# Mutating a nanobody against phosphosulfolactate synthase

The most distinctive residue at this site on phosphosulfolactate synthase is a methionine, a flexible hydrophobic side chain among largely charged neighbors. It lies in a helical stretch that continues through a glycine to an aspartate, a glutamate and a histidine.

Target sequence: MTGSFLDLPQRGGKPRERGLTHVLDRGLSLAQVDGLIEVAGDAVDIVKLGWGTAVVTQNLEAKLARYRDHGIPVVLGGTLTELAIAQERVEGLVAWLRELGIAHVEISDGTIRLPHERKLALIERLAADFTVLSEVGSKDAERIMAPYVWVEQIERELAAGAWKVIAEARESGTAGIYRADGEVRMGLIDEIAHAIPPQRLLFEAPQREQQVWFLRRFGIDVNLGNIAPDDVLSLETLRRGLRSDTADTAMPDAARDAAREERERR

Starting nanobody (VHH): QVQLQESGGGLVQPGGSLRLSCAASGDILSILAVGWYRQSPGKQRELVATISRYGSTNHVYSVKGRFTISRENAKNAWYLQMNSLKPEDTGVYYCHAELDVEEDSWGQGTQVTVSS

Predicted starting complex, target first:
């Protein structure tokens, strides 16, 4: 039994409804997919094939089969859905997802101009056939949305049938819920979490410091997205208190107090 | 726009205490959270503590248990109570306000020096 001699924070078994690790696949080869699954597959709850990469992936069906054979759902990136919307090909996308055996769909509006009422109607349409992840927030650091707009959009997208709403951060973690330097906009997050149960949200957190912040604020069951394949095992150690950044969550109270006192003396 | 004015800095012996104050004026309702940052000589500015409008606080590990951020809504003021001060706490302390639709606001800074 791996690590059974330690008292660690407990993790729910797959399939998870909370504590999701959502991995961004930017174009992994089959060997890289196999490597990820071999060492960290139990920690991966869903994989996003980034942007429109599915369209240009030569061995797409083989890749999908590898994830599927290990119980890992796949979702295609929201940019592809946006293109289908812009070309009036949403039903074509639906048919293609069914052909591929994909049960999840992402819908965003960061690339195209999409009136929110139309996005809600599309969420409702897609939720009839798929588990929907919608995405709120701007990839453009120059576009500032007031917190009440974030909350209103999230609430309406959940009511329209979204399973989880992604809080946008850009691939680099430098927009949306973050400042340009990657620092968490704590006030914005608290406004959102005050109105929306965090388990209905998926926070994009590509940087370690961001992952630590969310884990310390919301606990091990926070949903985190855009995790690099190479960071999955590292994130699992953060969730379990097996790294210095979060180790105090796995310490007895007395040991935690003693370690704090020793640092304060220095 | 929001203007922030810090006060309460000074020279103190190790083990002593200081209370920093940050007074805000202008569009107070736009403030989502207030934070204290510090900058030691030759180092980058670092977060010390934050408090959201709902009272949720976060303190960095190095000050947890020694520093306490708080607010007084009636005065549009935020405080950093600093106890058990150490020489490594020396630096310029800045008040920071996260705003809803504007660029964040910063105070001018107040010097804290912990020296025997």
């Amino acid at each position: 039994m791996t690590g059974s001699f330690l008292d660690l924070p407990q993790r729910g078994g797959k399939p998870r409804e909370r504590g999701l690790t959502h991995v961004l696949d930017r174009g992994l080869s089959l060997a890289q997919v196999d490597g990820l699954i071999e060492v960290a597959g139990d920690a991966v709850d869903i994989v996003k094939l980034g942007w429109g990469t599915a369209v240009v992936t030569q061995n797409l069906e083989a890749k999908l089969a590898r994830y599927r054979d290990h119980g890992i759902p796949v979702v295609l990136g929201g940019t592809l859905t946006e293109l289908a919307i812009a070309q009036e090909r949403v039903e074509g996308l639906v048919a293609w997802l069914r052909e591929l055996g994909i049960a999840h769909v992402e819908i965003s509006d960061g690339t195209i101009r999409l009136p929110h009422e139309r996005k809600l109607a599309l969420i409702e349409r897609l939720a009839a056939d798929f588990t929907v992840l919608s995405e709120v927030g701007s990839k453009d650091a120059e576009r500032i949305m007031a917190p009440y707009v974030w909350v209103e959009q999230i609430e309406r997208e959940l009511a329209a049938g979204a399973w989880k709403v992604i809080a946008e951060a850009r691939e680099s973690g430098t927009a949306g819920i973050y400042r340009a330097d990657g620092e968490v906009r704590m006030g914005l997050i608290d406004e959102i979490a005050h109105a929306i149960p965090p388990q209905r949200l998926l926070f994009e957190a590509p940087q370690r410091e961001q992952q630590v912040w969310f884990l310390r604020r919301f606990g091990i069951d926070v949903n985190l997205g855009n995790i690099a394949p190479d960071d999955v095992l590292s994130l699992e150690t953060l969730r379990r208190g097996l790294r210095s950044d979060t180790a105090d969550t796995a310490m007895p109270d007395a040991a935690r107090d003693a370690a704090r006192e020793e640092r304060e003396r220095r | 726009q929001v203007q922030l004015q810090e006060s309460g800095g000074g020279l103190v012996q190790p083990g002593g205490s200081l209370r920093l104050s940050c007074a805000a004026s202008g569009d107070i309702l736009s403030i989502l959270a207030v934070g204290w940052y510090r900058q030691s000589p030759g180092k980058q500015r670092e977060l010390v503590a934050t408090i959201s409008r709902y009272g949720s606080t976060n303190h960095v590990y190095s000050v947890k248990g020694r520093f306490t951020i708080s607010r007084e809504n009636a005065k549009n003021a935020w405080y950093l109570q600093m106890n058990s001060l150490k020489p490594e706490d020396t630096g310029v302390y800045y008040c920071h306000a996260e705003l809803d639709v504007e660029e964040d606001s910063w105070g001018q800074g107040t010097q804290v020096t912990v020296s025997s």

All structures and mutation effects here come from computational prediction of the interface, not from measurement. Numbering runs sequentially along each chain and follows no antibody scheme.

At the start, the binder's CDR2 faces target Met186, Asp190, Glu191 and His194. In CDR3, Glu98 hydrogen-bonds to the target backbone from Met186 to Leu188. Each variant is made from, and compared with, the best sequence so far, called the working design.

## 1. Ser52Thr

The predicted effect of Ser52Thr is positive. Both side chains at this CDR2 position rest against target Asp190 and hydrogen-bond to it, so the contacts don't explain the gain. Threonine's extra methyl may fill a little space or steady the hydroxyl. The mutation joins the working design.

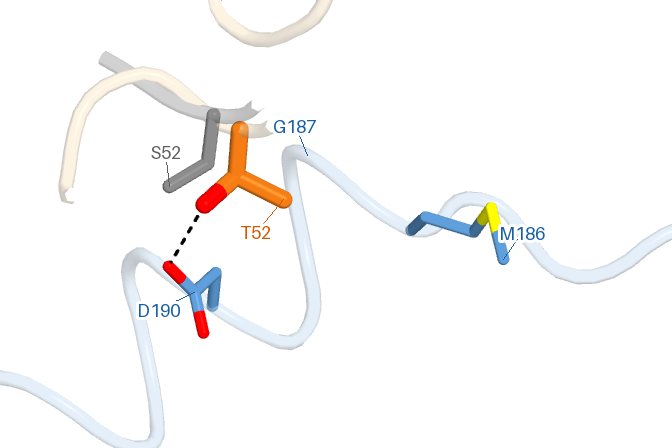
Ser52Thr, with the old side chain in gray, the new one in orange, and target Met186, Gly187 and Asp190 in blue. Dashes in these pictures mark polar contacts in a single prediction; the text counts only contacts that most of the models share.

## 2. Tyr54Arg/Asn58Glu/Glu103Pro

This triple variant is expected to be a stronger binder. In CDR2, Tyr54 hydrogen-bonds to target Glu191, whereas arginine forms a salt bridge with it, hydrogen-bonds to His194 and lies against Asp190. A long cationic side chain plausibly suits this acidic patch.

Binder Glu58 sits more firmly against target Met186 and Trp213 than asparagine does, and Pro103 in CDR3 grazes target Ile144, where glutamate has no lasting contact. This comparison cannot divide the credit, and all three mutations carry forward.

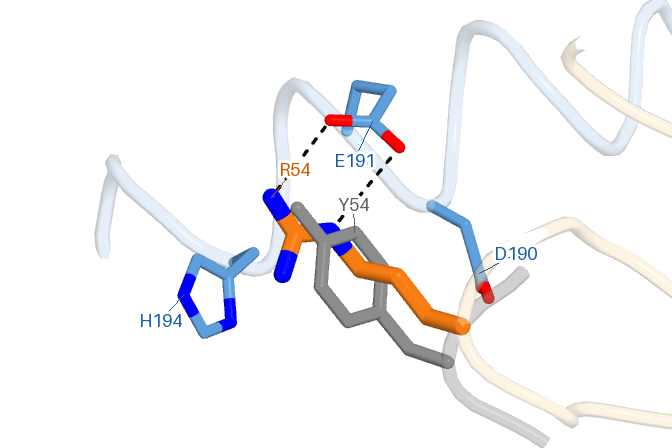
Tyr54Arg beside target Asp190, Glu191 and His194.

## 3. Leu32Asp/Arg54His/Val101Ala

With these three mutations, the modelled interface deteriorates sharply. His54 has only a hydrogen bond to target Glu191 in place of the salt bridge. Asp32 in CDR1 still meets target Pro147 and Gly187, but puts a charge against a nonpolar surface. In CDR3, Ala101 trades valine's contact with target Ala146 for a light brush against it and Ile144. Any of these could contribute, and none is kept.

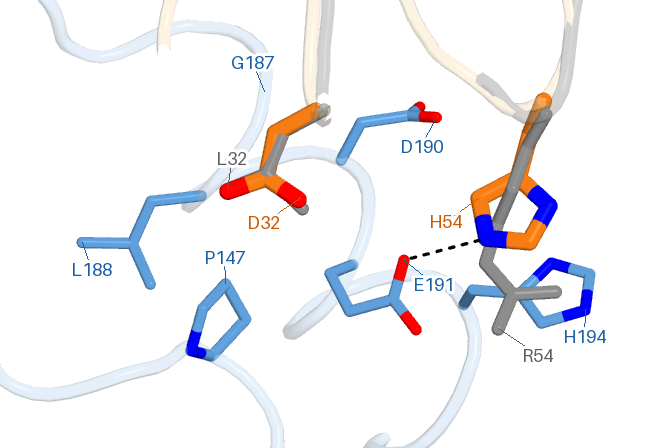
Arg54His and Leu32Asp with target Pro147, Gly187, Asp190, Glu191 and His194.

## 4. Asp100Ser

Asp100Ser leaves the modelled interaction essentially unchanged. The CDR3 aspartate leans on target Pro147, while serine only skims the stretch from Ile144 to Pro147. Neither the charge nor the closer contact seems essential. The working design retains Asp100.

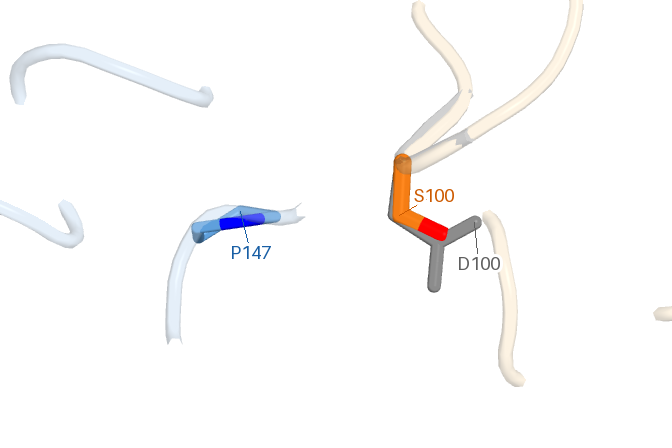
Asp100Ser next to target Pro147.

## 5. Thr57Ile

Thr57Ile is computed to be about neutral. Either CDR2 side chain makes only glancing contact with target Met186, so extra hydrophobic surface probably has little to cover. A new contact between binder Tyr61 and target Arg216 brings no evident benefit, and Thr57 stays.

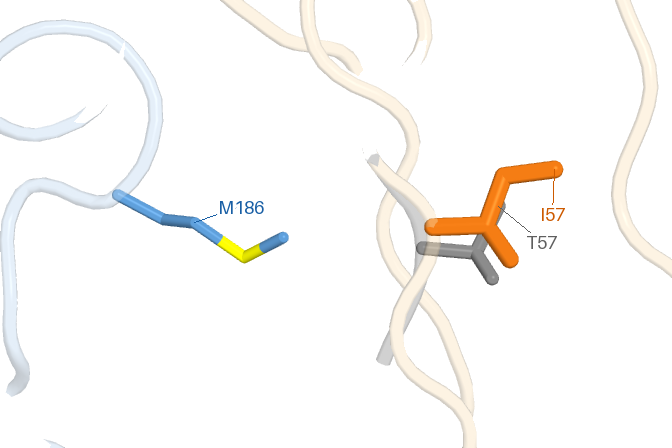
Thr57Ile near target Met186.

## 6. Arg53Ser

The modelled interaction gets weaker with Arg53Ser. This CDR2 position's salt bridge to target Glu191 becomes a hydrogen bond, and binder Asp100 loses contact with target Pro147. A short neutral donor appears to be an incomplete substitute for the positive charge, so Arg53 remains.

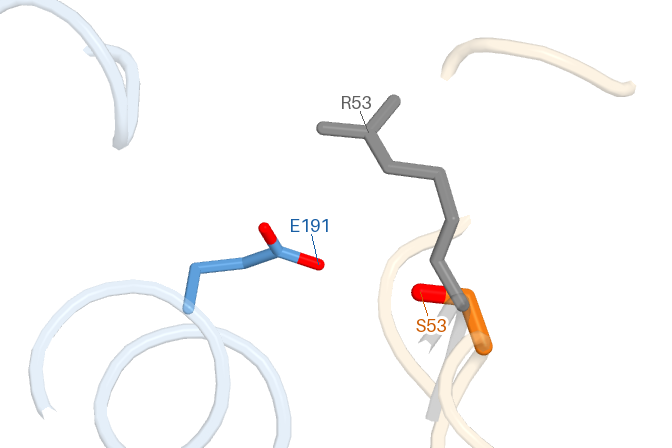
Arg53Ser and target Glu191.

## 7. Thr52Asn

Thr52Asn is computed to be highly unfavorable. In the working design, threonine nestles against target Met186, Gly187 and Asp190, hydrogen-bonding to the last. The variant cannot be placed reliably on the target, so its contacts are unknown. The larger amide may not fit a space that accepts serine and threonine. Thr52 is retained.

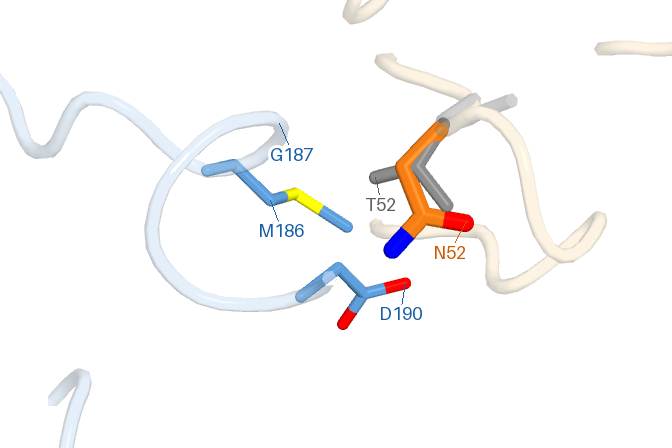
Thr52Asn laid onto the earlier design's pose, with target Met186, Gly187 and Asp190.

## 8. Arg53Pro

The Arg53Pro variant is expected to be a much weaker binder. Proline gives up the salt bridge to target Glu191 and finds no stable replacement, while binder Thr52 loses contact with target Gly187. The penalty exceeds serine's, perhaps because proline also lacks a hydrogen-bond donor and constrains the loop's backbone. The mutation is dropped.

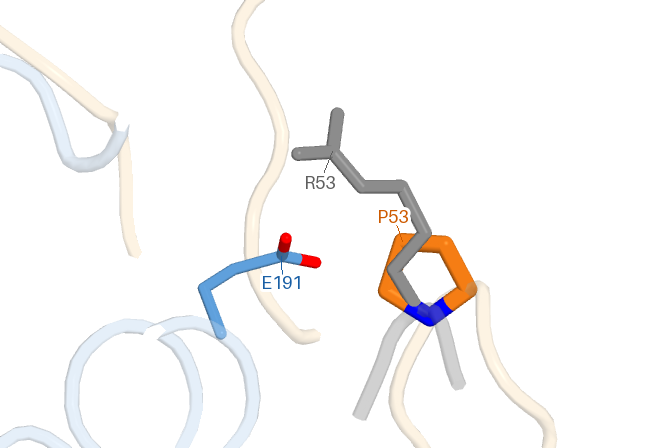
Arg53Pro beside target Glu191.

## 9. Leu32Tyr/Thr50Ala/Thr52Glu

Together, these mutations have a strongly negative predicted effect. No trustworthy arrangement of the complex emerges, leaving only the old contacts to reason from. Tyrosine may crowd target Pro147 and Gly187, alanine offers Met186 less surface, and glutamate would bring a like charge toward Asp190. Their individual effects cannot be separated, and the working design stands.

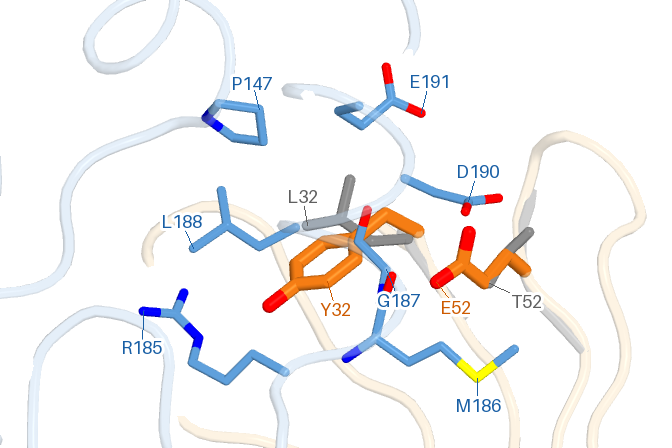
Leu32Tyr and Thr52Glu superimposed on the earlier design's pose, with target Pro147, Met186, Gly187 and Asp190.

## 10. Leu32Arg

The modelled interface deteriorates greatly with Leu32Arg. Leucine covers target Pro147 and Gly187, whereas the arginine variant's position on the target is uncertain. Although acidic residues lie nearby, this spot seems to prefer a moderately sized hydrophobic group to a long charged one. Leu32 stays.

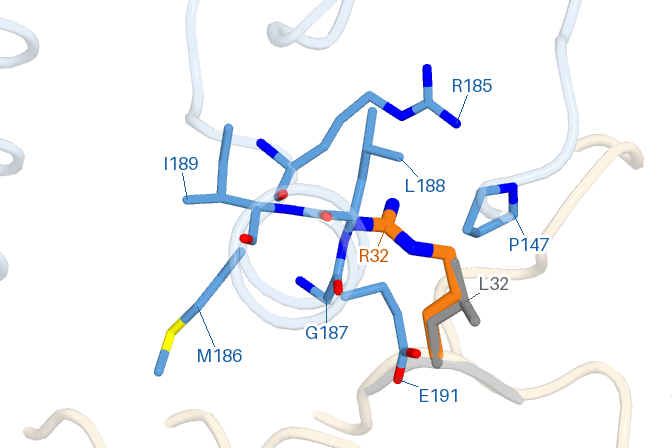
Leu32Arg overlaid on the earlier design's pose, with target Pro147, Arg185, Gly187 and Glu191.

## 11. Arg54Glu

Arg54Glu makes the modelled interaction far weaker. Arginine pairs with target Glu191 and hydrogen-bonds to His194, but the charge reversal yields no dependable binding geometry. Repulsion from target Asp190 and Glu191 is a likely cause. The working design keeps Arg54.

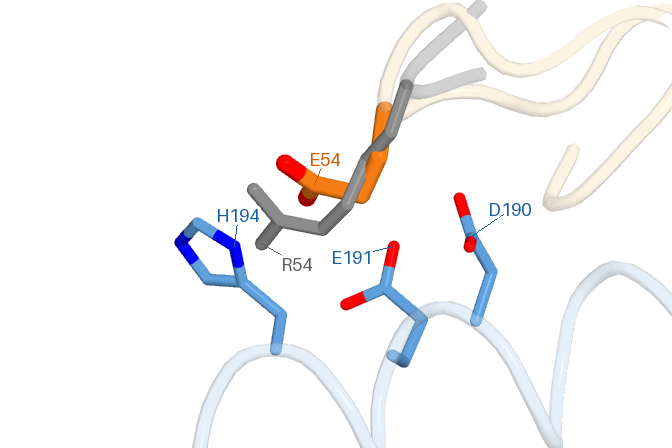
Arg54Glu with target Asp190, Glu191 and His194.

## 12. Ala33Thr

The predicted effect of Ala33Thr is large and negative. The CDR1 alanine just brushes target Gly187, and threonine gains a hydrogen bond to that residue's backbone. However, binder Glu98 loses its bond to the backbone of target Met186. The branched side chain may disturb a close fit, so that the added bond costs more than it returns. Ala33 is kept.

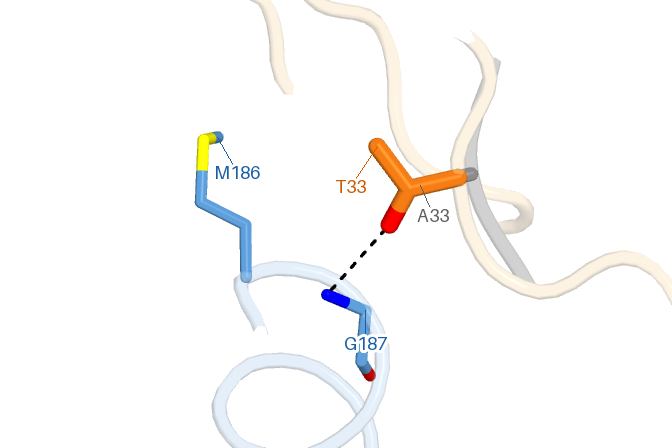
Ala33Thr beside target Met186 and Gly187.

## 13. Arg53Gly/Thr57Val/Val101Phe

This combination is computed to be unfavorable. Gly53 forfeits the salt bridge to target Glu191, Val57 remains at the fringe of Met186, and Phe101 keeps the contact with target Ala146 while reaching Tyr148. The lost charge would fit the other results at position 53, though it is not isolated here. None of the three carries forward.

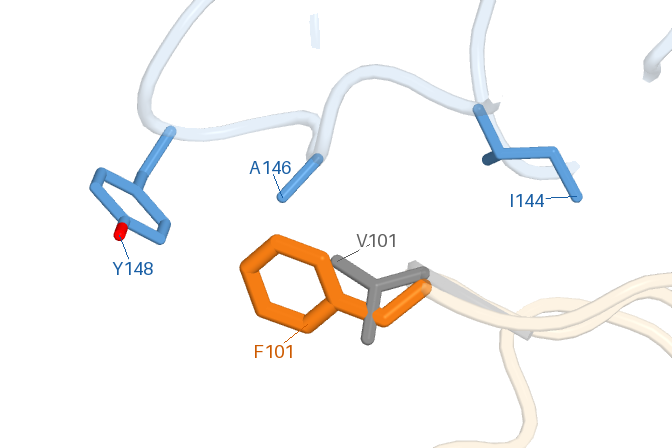
Val101Phe among target Ile144, Ala146 and Tyr148.

## 14. Thr50Pro

The modelled interface improves with Thr50Pro. Both residues, at the start of CDR2, lie against target Met186, and binder Thr52 loses its contact with target Gly187, so the contacts offer no clear explanation. Proline's nonpolar ring may suit the methionine better or favor a useful backbone shape. Pro50 enters the working design.

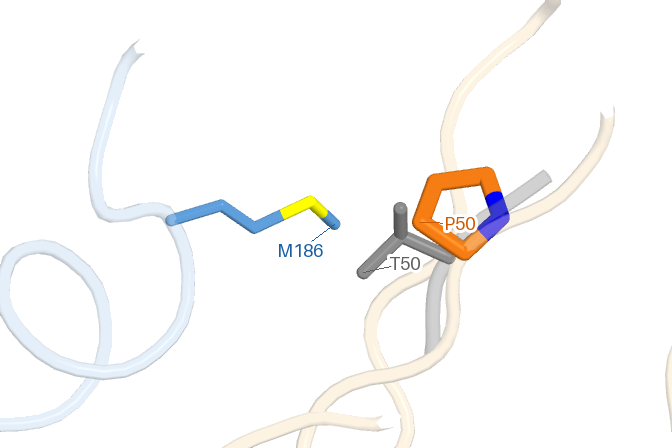
Thr50Pro against target Met186.

## 15. Arg54Tyr

The Arg54Tyr reversion is expected to give a weaker binder. Tyrosine still contacts target Glu191 and His194, but the salt bridge becomes a hydrogen bond and the bond to His194 disappears. A regained contact between binder Leu32 and target Glu191 does not compensate. This variant isolates position 54 and supports a benefit from arginine itself, which stays.

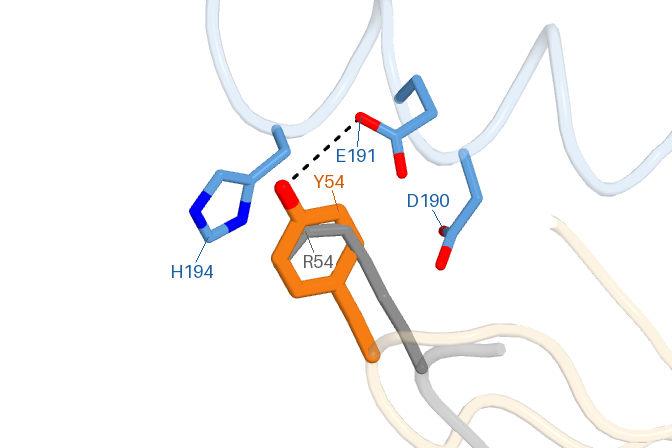
Arg54Tyr facing target Asp190, Glu191 and His194.

## What this target wants from a binder

The best design overall carries Thr50Pro/Ser52Thr/Tyr54Arg/Asn58Glu/Glu103Pro. It is expected to be a much stronger binder than the starting nanobody, and its interface is predicted with confidence.

Final sequence: QVQLQESGGGLVQPGGSLRLSCAASGDILSILAVGWYRQSPGKQRELVAPITRRGSTEHVYSVKGRFTISRENAKNAWYLQMNSLKPEDTGVYYCHAELDVEPDSWGQGTQVTVSS

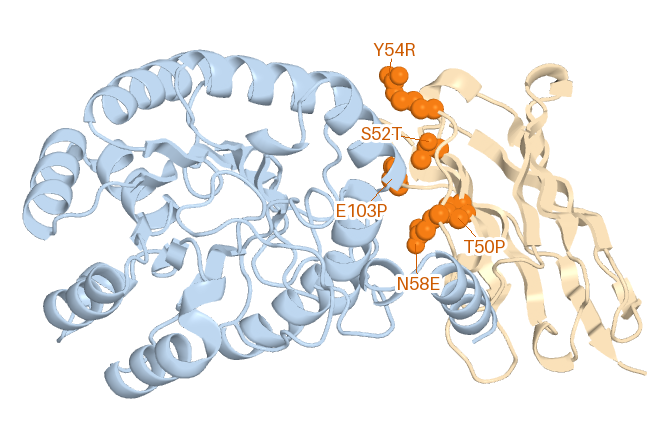
The whole final complex, with the target in pale blue, the binder in pale orange, and side chains that differ from the start as orange spheres.

The predictions favor arginines at binder positions 53 and 54, both paired with target Glu191. Nearby, they prefer threonine at 52 to hydrogen-bond to target Asp190, and proline at 50 against Met186. Around target Pro147 and Gly187, they favor the binder's hydrophobic Leu32 and small Ala33.

Other contacts persist without being tested by mutation: binder Glu98 holds the target backbone at Met186 to Leu188, Asp104 pairs with target Arg179, and framework Tyr37 hydrogen-bonds to target Arg179 and Glu183. Binder Glu58 ends up hydrogen-bonded to target Trp213, but neither it nor Pro103 is assessed alone. Positions 57 and 100 tolerate the single substitutions tried.

The predictions argue against removing either CDR2 arginine, especially for proline at 53 or an acid at 54. They also disfavor arginine at 32, threonine at 33 and asparagine at 52, all larger side chains at positions where the binder comes close to target Gly187.